The starting design is a 125-residue nanobody with no well-defined position on its target, LptB, the ATP-binding protein of the bacterial lipopolysaccharide export system. All structures and outcomes here are computed, not measured: each effect comes from comparing how favorably the modelled interfaces are rated. Residues are numbered sequentially along each chain, not by an antibody scheme, and swaps always refer to the nanobody.

Target sequence: MSGTALSIRGLTKRFGGLTAVDHVDLDLVSGKLNAIIGPNGAGKTTLFNLISGIIRADEGAVLFEGKDVAQAKPHQIVAAGISRTLQIKSVFSGLSVEDNLRIAVFAHNKTFSFLRPARGFRSVTERVDELLEIVGLTRLRHRLAGTISYGDLALLELGIALANDPKLLLLDEPICGMSPNETEKTVAKIQDLAGRMNVVLIEHDMEVVFAIADDVTVMANGKVLARGKPKDIAANQEVQDVYLGAPEGDL

Starting design: QVQLVESGGGVVQPGRSLRLSCAASGSTDDIELMGWYRQAPGKQRELVASIFVEGDYTNYADSVKGRFTISRDNSKNTMYLQMNSLKPEDTAVYYCYALVYDDDVDDILPLVQYWGQGTQVTVSS

Modelled complex:
């Protein structure tokens, strides 16, 4: 097998006269923590929206396990094994932490089809208990999701994305807005998950990404600007120029 | 489409009981969860109780635990809320709620929310 978790070929998305993702070619490495970084407006979120089926590409392909999923609907992409932290809906703030996880497990297991109602319920309960343990929210299981801290809400979103045992997990700015303690806890969970499945994250803050990522892709103006190991990206002058906006007289 | 119709609201004295009903009709086979929310004047809508259609798992807000009981009659697609030992603080419009699976929704959680029209519960001394 190649070492490729996801293969993106000529992927393009336009919004009117703006080309938000512009003929992107990218292979995301299997068995490694992949990061995609870049300044605001670089096309990172649009790229994740294309991969997760939230929007449809105008051109190109997204190859996952030999199948092009670029035109698939979100639930088909989830069924194929690609999950993402929430981007369309908030968690159900009026339901408990555990009920949010239970809903996600039911929705992904398709237990609504009446194929396995009683056994599905017991298996659903065991899966919810497992997810609570994985994300470290067992103590908060009865709390309403709208009452927990921002960092714990991010862990709940992670648990929802894990509900169907994904093969590839997409994390959209998973540490944005966190305290140092929340960041440390969340980063440890991300690293643990990266040891068990393929993980790709987007962030715009280079320091945390460089500490944990194995492979870094930099986007600018809807295109891939550079790719490499964290040390090589940190030393890349074109990357520095994009983040600083040039001129860079302080070097 | 799912339609939810509440009944059983009214005016009662503190310490008394009421029983709310919510009848579901339409495409009810895909309902995953039903529940009751309430909204007091000037406050946000809050969960009161929920029940999963498959199995007997229920969940209650802390403020109503031990006083309220949610139940379901699967044969009639009807959900009930038995409200005992009512307090003035329980005064609110009570809404029936359902989460329904719909695989035509472009979302990683293909669920659609449905709400009833609401029924007034007033607990006054």
């Amino acid at each position: 097998m190649s070492g490729t978790a996801l293969s993106i070929r000529g992927l393009t998305k336009r919004f009117g006269g703006l080309t938000a993702v512009d003929h992107v070619d990218l292979d995301l490495v299997s068995g490694k923590l992949n990061a995609i970084i870049g300044p605001n407006g670089a096309g990172k979120t649009t790229l994740f929206n294309l991969i997760s089926g939230i929007i449809r590409a105008d051109e190109g392909a997204v190859l996952f396990e030999g199948k092009d999923v670029a035109q698939a609907k979100p639930h088909q992409i989830v069924a194929a094994g690609i999950s993402r932290t929430l981007q369309i809906k908030s968690v159900f703030s009026g339901l408990s932490v555990e009920d949010n996880l239970r809903i996600a497990v039911f929705a992904h297991n398709k237990t609504f089809s009446f194929l396995r109602p009683a056994r599905g319920f017991r298996s659903v309960t065991e899966r919810v208990d497992e997810l609570l343990e994985i994300v470290g929210l067992t103590r908060l299981r009865h709390r309403l999701a709208g009452t927990i801290s921002y960092g714990d809400l991010a862990l709940l979103e992670l648990g929802i994305a894990l509900a169907n045992d994904p093969k590839l997990l997409l994390l959209d700015e998973p540490i944005c807005g966190m305290s140092p303690n929340e960041t440390e806890k969340t980063v440890a969970k991300i690293q643990d998950l990266a040891g068990r499945m393929n993980v790709v994250l987007i962030e715009h803050d280079m320091e945390v990404v460089f500490a944990i990522a194995d492979d870094v892709t930099v986007m600018a103006n809807g295109k891939v600007l550079a790719r490499g190991k964290p040390k090589d990206i940190a030393a890349n002058q074109e990357v520095q120029d994009v983040y600083l906006g040039a001129p860079e007289g302080d070097l | 489409q799912v339609q939810l119709v509440e009944s059983g609201g009214g005016v009662v004295q503190p310490g008394r009981s009421l029983r709310l009903s919510c009848a579901a009709s339409g495409s009810t086979d895909d309902i995953e969860l039903m529940g009751w929310y309430r909204q007091a004047p000037g406050k946000q809508r809050e969960l009161v109780a929920s029940i999963f259609v498959e199995g007997d798992y229920t969940n209650y807000a802390d403020s109503v635990k031990g006083r309220f009981t949610i139940s379901r009659d699967n044969s009639k697609n009807t959900m009930y809320l038995q409200m005992n030992s009512l307090k003035p603080e329980d005064t609110a419009v009570y809404y029936c709620y359902a989460l329904v699976y719909d695989d035509d929704v472009d979302d990683i959680l293909p669920l659609v929310q449905y709400w009833g029209q609401g029924t007034q519960v007033t607990v006054s001394s």

The first design, N59F/I108A, leaves predicted binding essentially unchanged. It puts an aromatic ring in place of a polar amide in CDR2 and trims a hydrophobic side chain in CDR3. The nanobody is not reliably placed before or after, so there are no contacts to interpret, and the starting design remains the incumbent, the best so far.

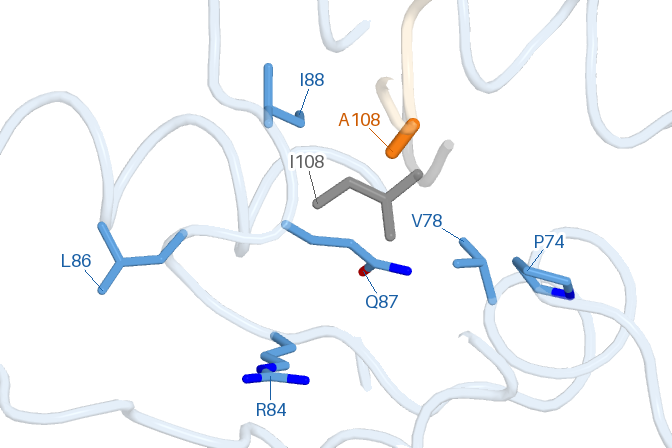
I108A near target P74, V78 and L86, with the old side chain in gray, the new one in orange and target residues in blue. Dashes in these pictures mark polar contacts in a single prediction; the description keeps to bonds found in a majority of the models.

P110G, in CDR3, probably impairs predicted binding. Glycine frees a backbone that proline restrains, which may make the loop harder to order, but neither version has a settled position from which to judge. The swap is dropped.

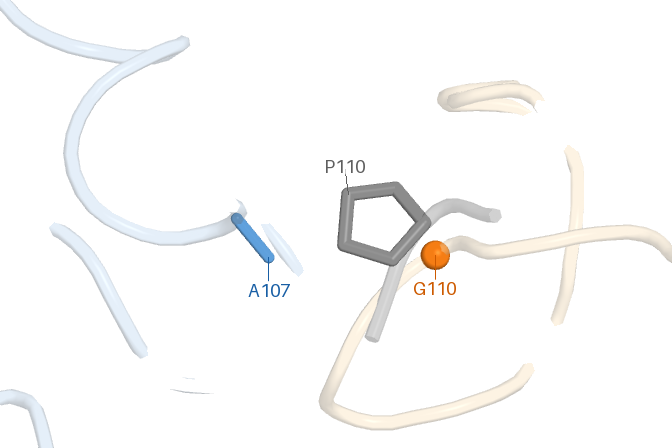
P110G, shown with target A107.

D56S, in CDR2, is predicted to improve binding and becomes the incumbent. The nanobody now takes up a defined position, with CDR2 against the target helix bearing R102 and F106, and CDR3 reaching target P74, L86 and F92. The new serine itself makes no lasting contact, so the benefit seems indirect, perhaps from removing a negative charge or changing the loop's preferred shape.

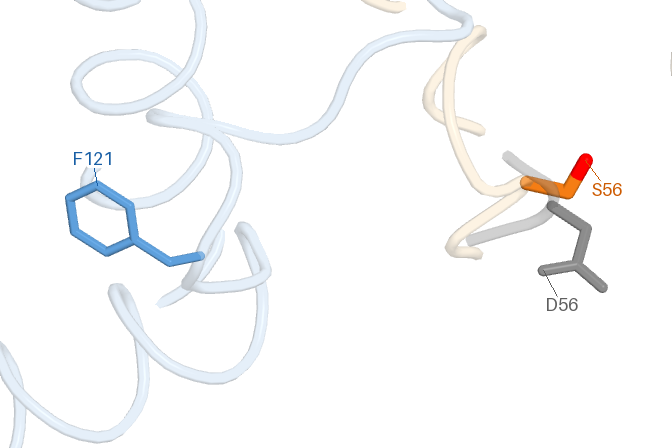
D56S, shown with target F121.

With I31Q in CDR1, the design underperforms in silico and is set aside. The isoleucine has no steady partner on the target, yet with glutamine the nanobody's placement becomes uncertain. Contacts do not explain this, though the hydrophobic side chain might support the loop from within.

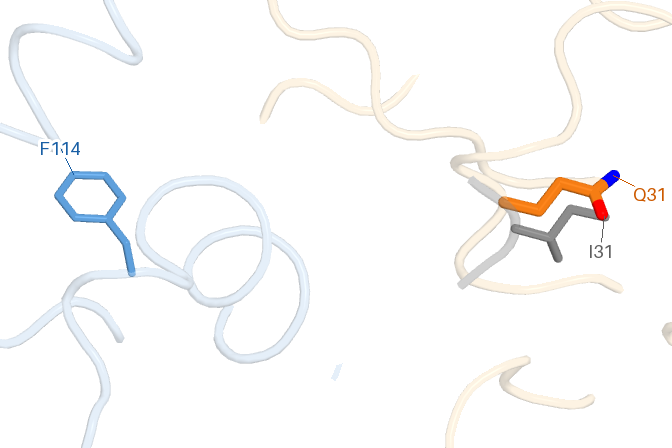
I31Q, shown with target F114.

D30I/N59I/L109I, with a swap in each CDR, is a far poorer predicted binder and loses the defined position. In the incumbent, D30 makes no consistent contact, N59 hydrogen-bonds to target D99, and L109 nestles among target L86, A104, H108 and I160. Isoleucine cannot make the side-chain hydrogen bond at 59, and its branching near the backbone may fit poorly at 109. The damage cannot be assigned to any one swap, and none is kept.

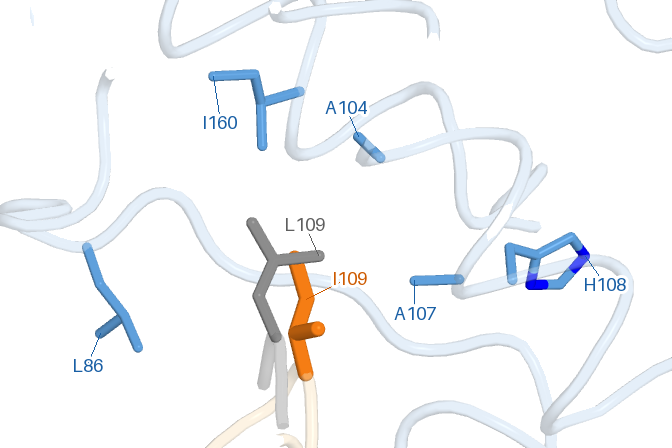
L109I among target L86, A104, A107, H108 and I160.

F52E/D106Q comes out behind in the prediction, again without a dependable placement. The incumbent's F52, in CDR2, lies against target D99, R102, I103 and F106, while its D106, in CDR3, forms a salt bridge with target R56 and rests on target P74. Glutamate puts a charge where a broad nonpolar ring sat, and glutamine removes the charge behind the salt bridge. Either could account for the decline.

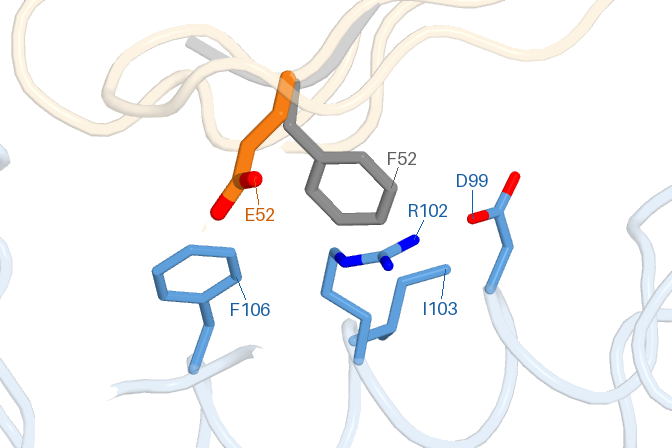
F52E laid onto the earlier design's pose, beside target D99, R102, I103 and F106.

The CDR3 swaps L99R/D107A/L111F are predicted to impair binding severely, and the nanobody no longer settles in one place. In the incumbent, L99 covers target F92 and I103, L111 also leans on F92, and D107 only grazes target P74 and H75. Arginine brings charge to a greasy patch and phenylalanine may crowd it, both plausible costs, although the three swaps are not tested separately.

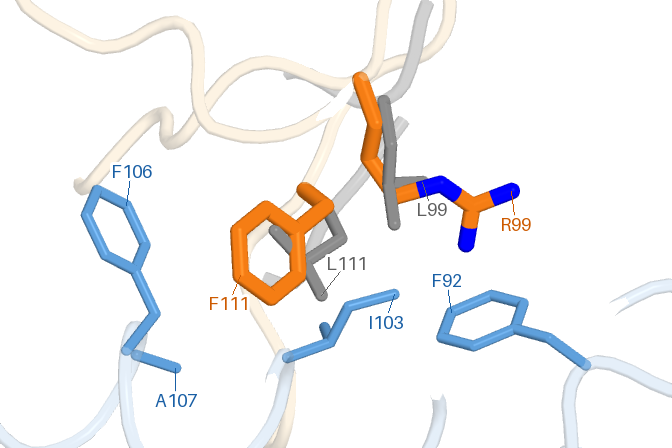
L111F and L99R with target F92, I103, F106 and A107.

V105D, alone in CDR3, is predicted to bind far more weakly. The valine has no stable contact with the target, yet aspartate leaves the whole complex ill-defined. Position 105 lies between acidic neighbors in the loop, so one inference is that a further negative charge disfavors the shape needed for binding. The D56S design remains the incumbent.

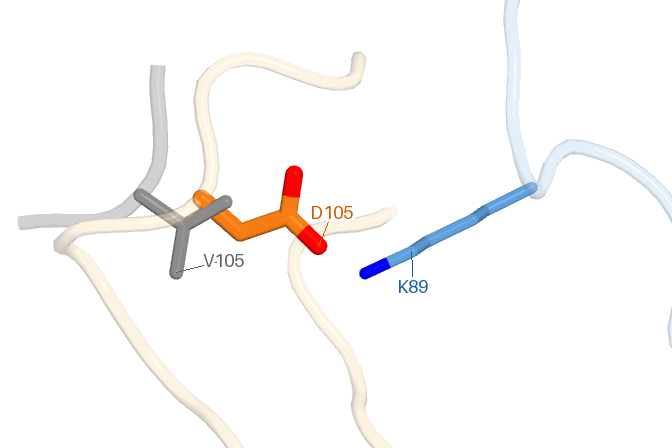
V105D, shown with target K89.

D103S, also in CDR3, finishes level with the incumbent in the prediction and is not adopted. Aspartate and serine both just brush target H75, which suggests that the charge here matters little. Elsewhere, the nanobody's E32 trades its contact with target F106 for a salt bridge with target K110, to no net advantage.

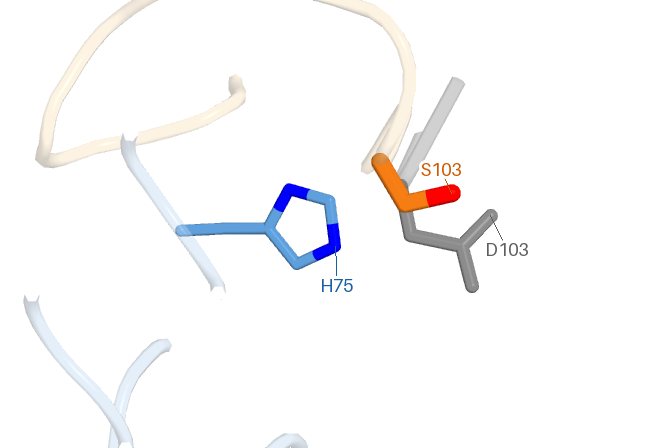
D103S beside target H75.

F52V/D106R is a poorer predicted binder, and it sits differently on the target. Valine keeps only target F106 from the surface that phenylalanine covered. Arginine stays against target P74 but exchanges the salt bridge with target R56 for hydrogen bonds to the backbone of target G53 and I54. In the shifted complex, the nanobody's E32, L33 and Y37 gain contacts with target K110, F106 and L95 respectively, while its E54 leaves target F106 and its Y57 leaves target R102 and T125. The new contacts apparently do not repay the losses.

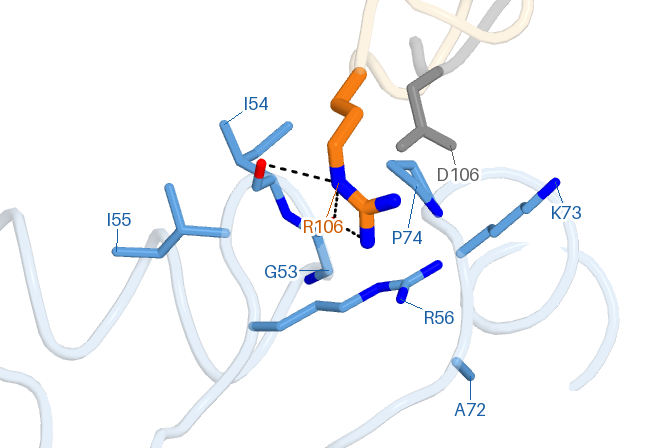
D106R with target G53, I54, R56 and P74.

Y57F/I108P outperforms the incumbent in silico and replaces it. In CDR2, removing the tyrosine hydroxyl gives up a hydrogen bond to target T125, but the ring keeps target R102 and adds target F106. In CDR3, isoleucine lay against target I54, V78 and L86, whereas proline rests on target P74. Closer aromatic packing and a stiffer loop are both reasonable explanations, and the pair shares the credit.

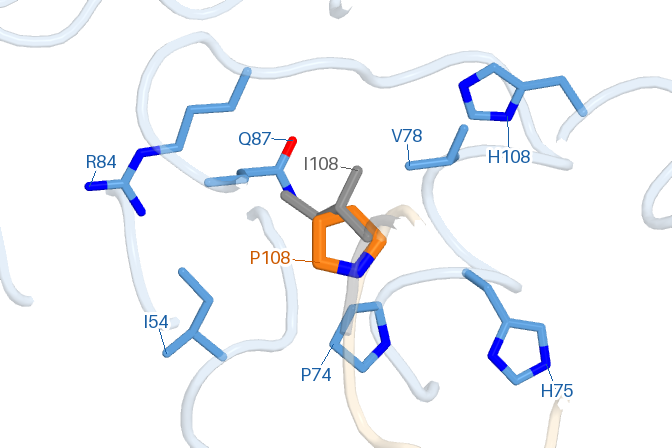
I108P with target I54, P74, H75 and V78.

E32I/V105D/Q113D comes out ahead in the prediction, and all three swaps are carried forward. In CDR1, isoleucine retains the glutamate's contact with target F106 and extends it to A107, a natural match for that nonpolar surface. In CDR3, position 105 goes from skimming target H75 to forming a salt bridge with target K89, while position 113 loses its contact with target F92. The nanobody's D29 also gains a backbone hydrogen bond to target K110. Since V105D alone was strongly unfavorable in an earlier background, it may be a passenger here.

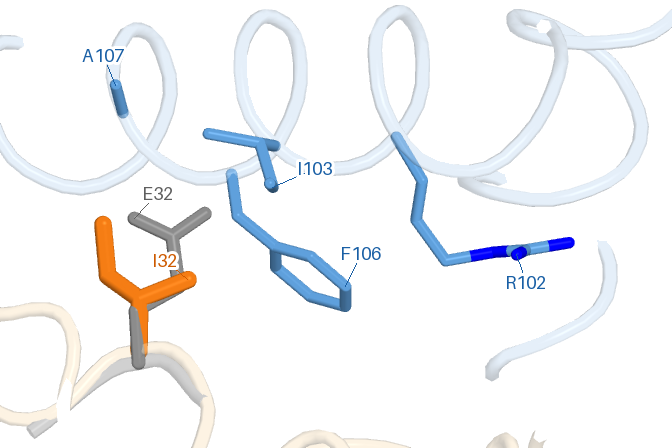
E32I beside target R102, I103, F106 and A107.

D105I, revisiting that CDR3 position, is predicted to bind more tightly and becomes the incumbent. The salt bridge with target K89 disappears, and isoleucine makes only a glancing contact with target H75, so direct contacts do not explain the gain. Both single swaps at 105 favor a branched hydrophobic residue over aspartate, possibly because it suits the shape of this acidic loop. An exposed salt bridge can be worth little, since water already satisfies both charges.

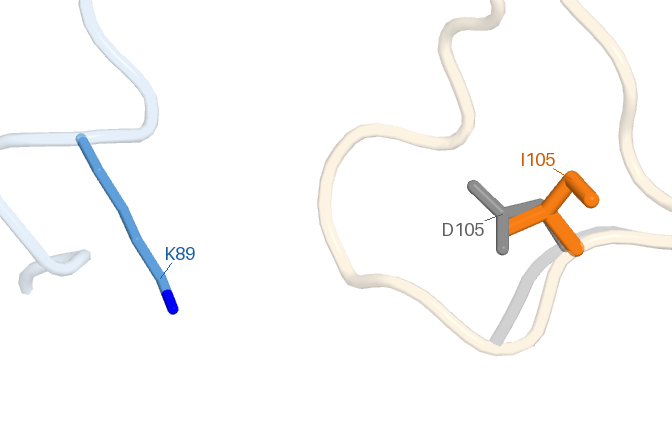
D105I, shown with target K89.

Y101F/P108V/P110G, all in CDR3, underperforms in silico and is discarded. Phenylalanine at 101 stays against target K110 and T111 but loses the tyrosine's hydrogen bond to T111 and its contact with target A107. Valine at 108 keeps target L86 but not P74, both of which proline now touches, and glycine at 110 lets go of target H75. The nanobody's L109 also slips off target A104, and a new salt bridge from its D30 to target K110 does not compensate. Removing two prolines may loosen the loop, although the missing hydroxyl could matter too.

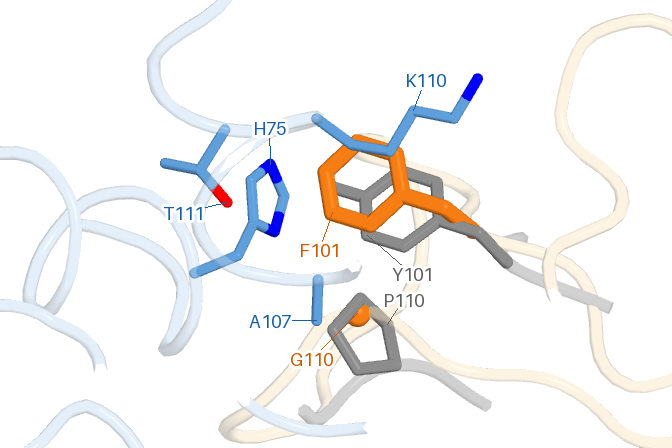
Y101F and P110G with target H75, A107, K110 and T111.

F57W, in CDR2, makes no appreciable difference to predicted binding, so phenylalanine stays. The larger ring holds on to target R102 and F106 and reaches target V124, while the nanobody's L111 loses touch with target F92. The position evidently has room for more bulk but gains nothing overall from it.

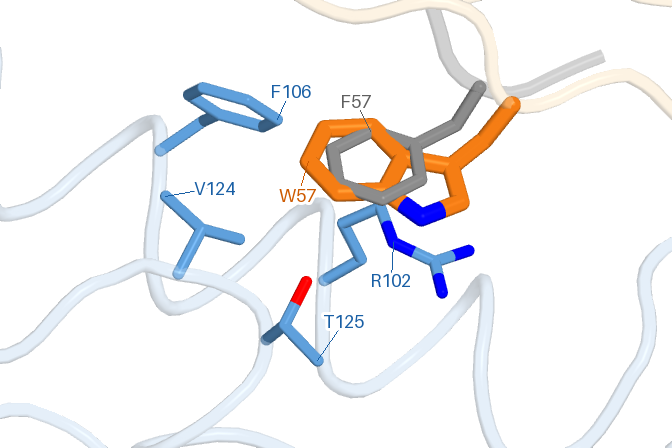
F57W with target R102, F106, V124 and T125.

The best design overall is the one produced by D105I, which differs from the start by E32I/D56S/Y57F/V105I/I108P/Q113D. It is a far better predicted binder than the starting design, and its interface is modelled with confidence.

Final design: QVQLVESGGGVVQPGRSLRLSCAASGSTDDIILMGWYRQAPGKQRELVASIFVEGSFTNYADSVKGRFTISRDNSKNTMYLQMNSLKPEDTAVYYCYALVYDDDIDDPLPLVDYWGQGTQVTVSS

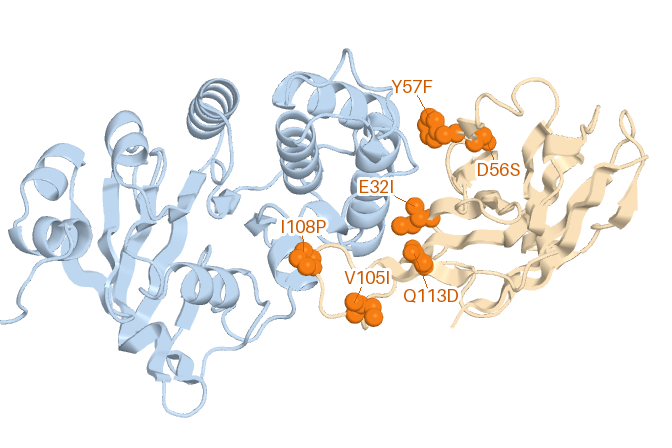
The whole final complex, with the target in pale blue, the nanobody in pale orange and the side chains that differ from the start as orange spheres.

On this target, the predictions favor nonpolar cover for the helical face that runs through R102, I103, F106 and A107. The nanobody supplies aromatic rings at 52 and 57 and isoleucine at 32, all converging on target F106. Its leucines at 99 and 111 cover target F92, and L109 meets target A104 and A107. Prolines at 108 and 110 fit against target P74, H75 and L86 and may also hold CDR3 in shape. The polar contacts to preserve run from the nanobody's Y101 to target T111, from D106 to target R56, and from D29, through a backbone hydrogen bond, to target K110. Most of these assignments rest on contacts and combined swaps, so their individual weights are uncertain.

The clearest single-swap preferences lie at positions with little direct contact: serine over aspartate at 56, isoleucine over glutamine at 31, and valine or isoleucine over aspartate at 105. The predictions also argue, less sharply, against charge at 52 or 99, a smaller side chain at 52, losing the acid at 106, and glycine at 110. They give no reason to chase extra salt bridges at the rim, and favor keeping the hydrophobic center covered and the loops that present it well supported.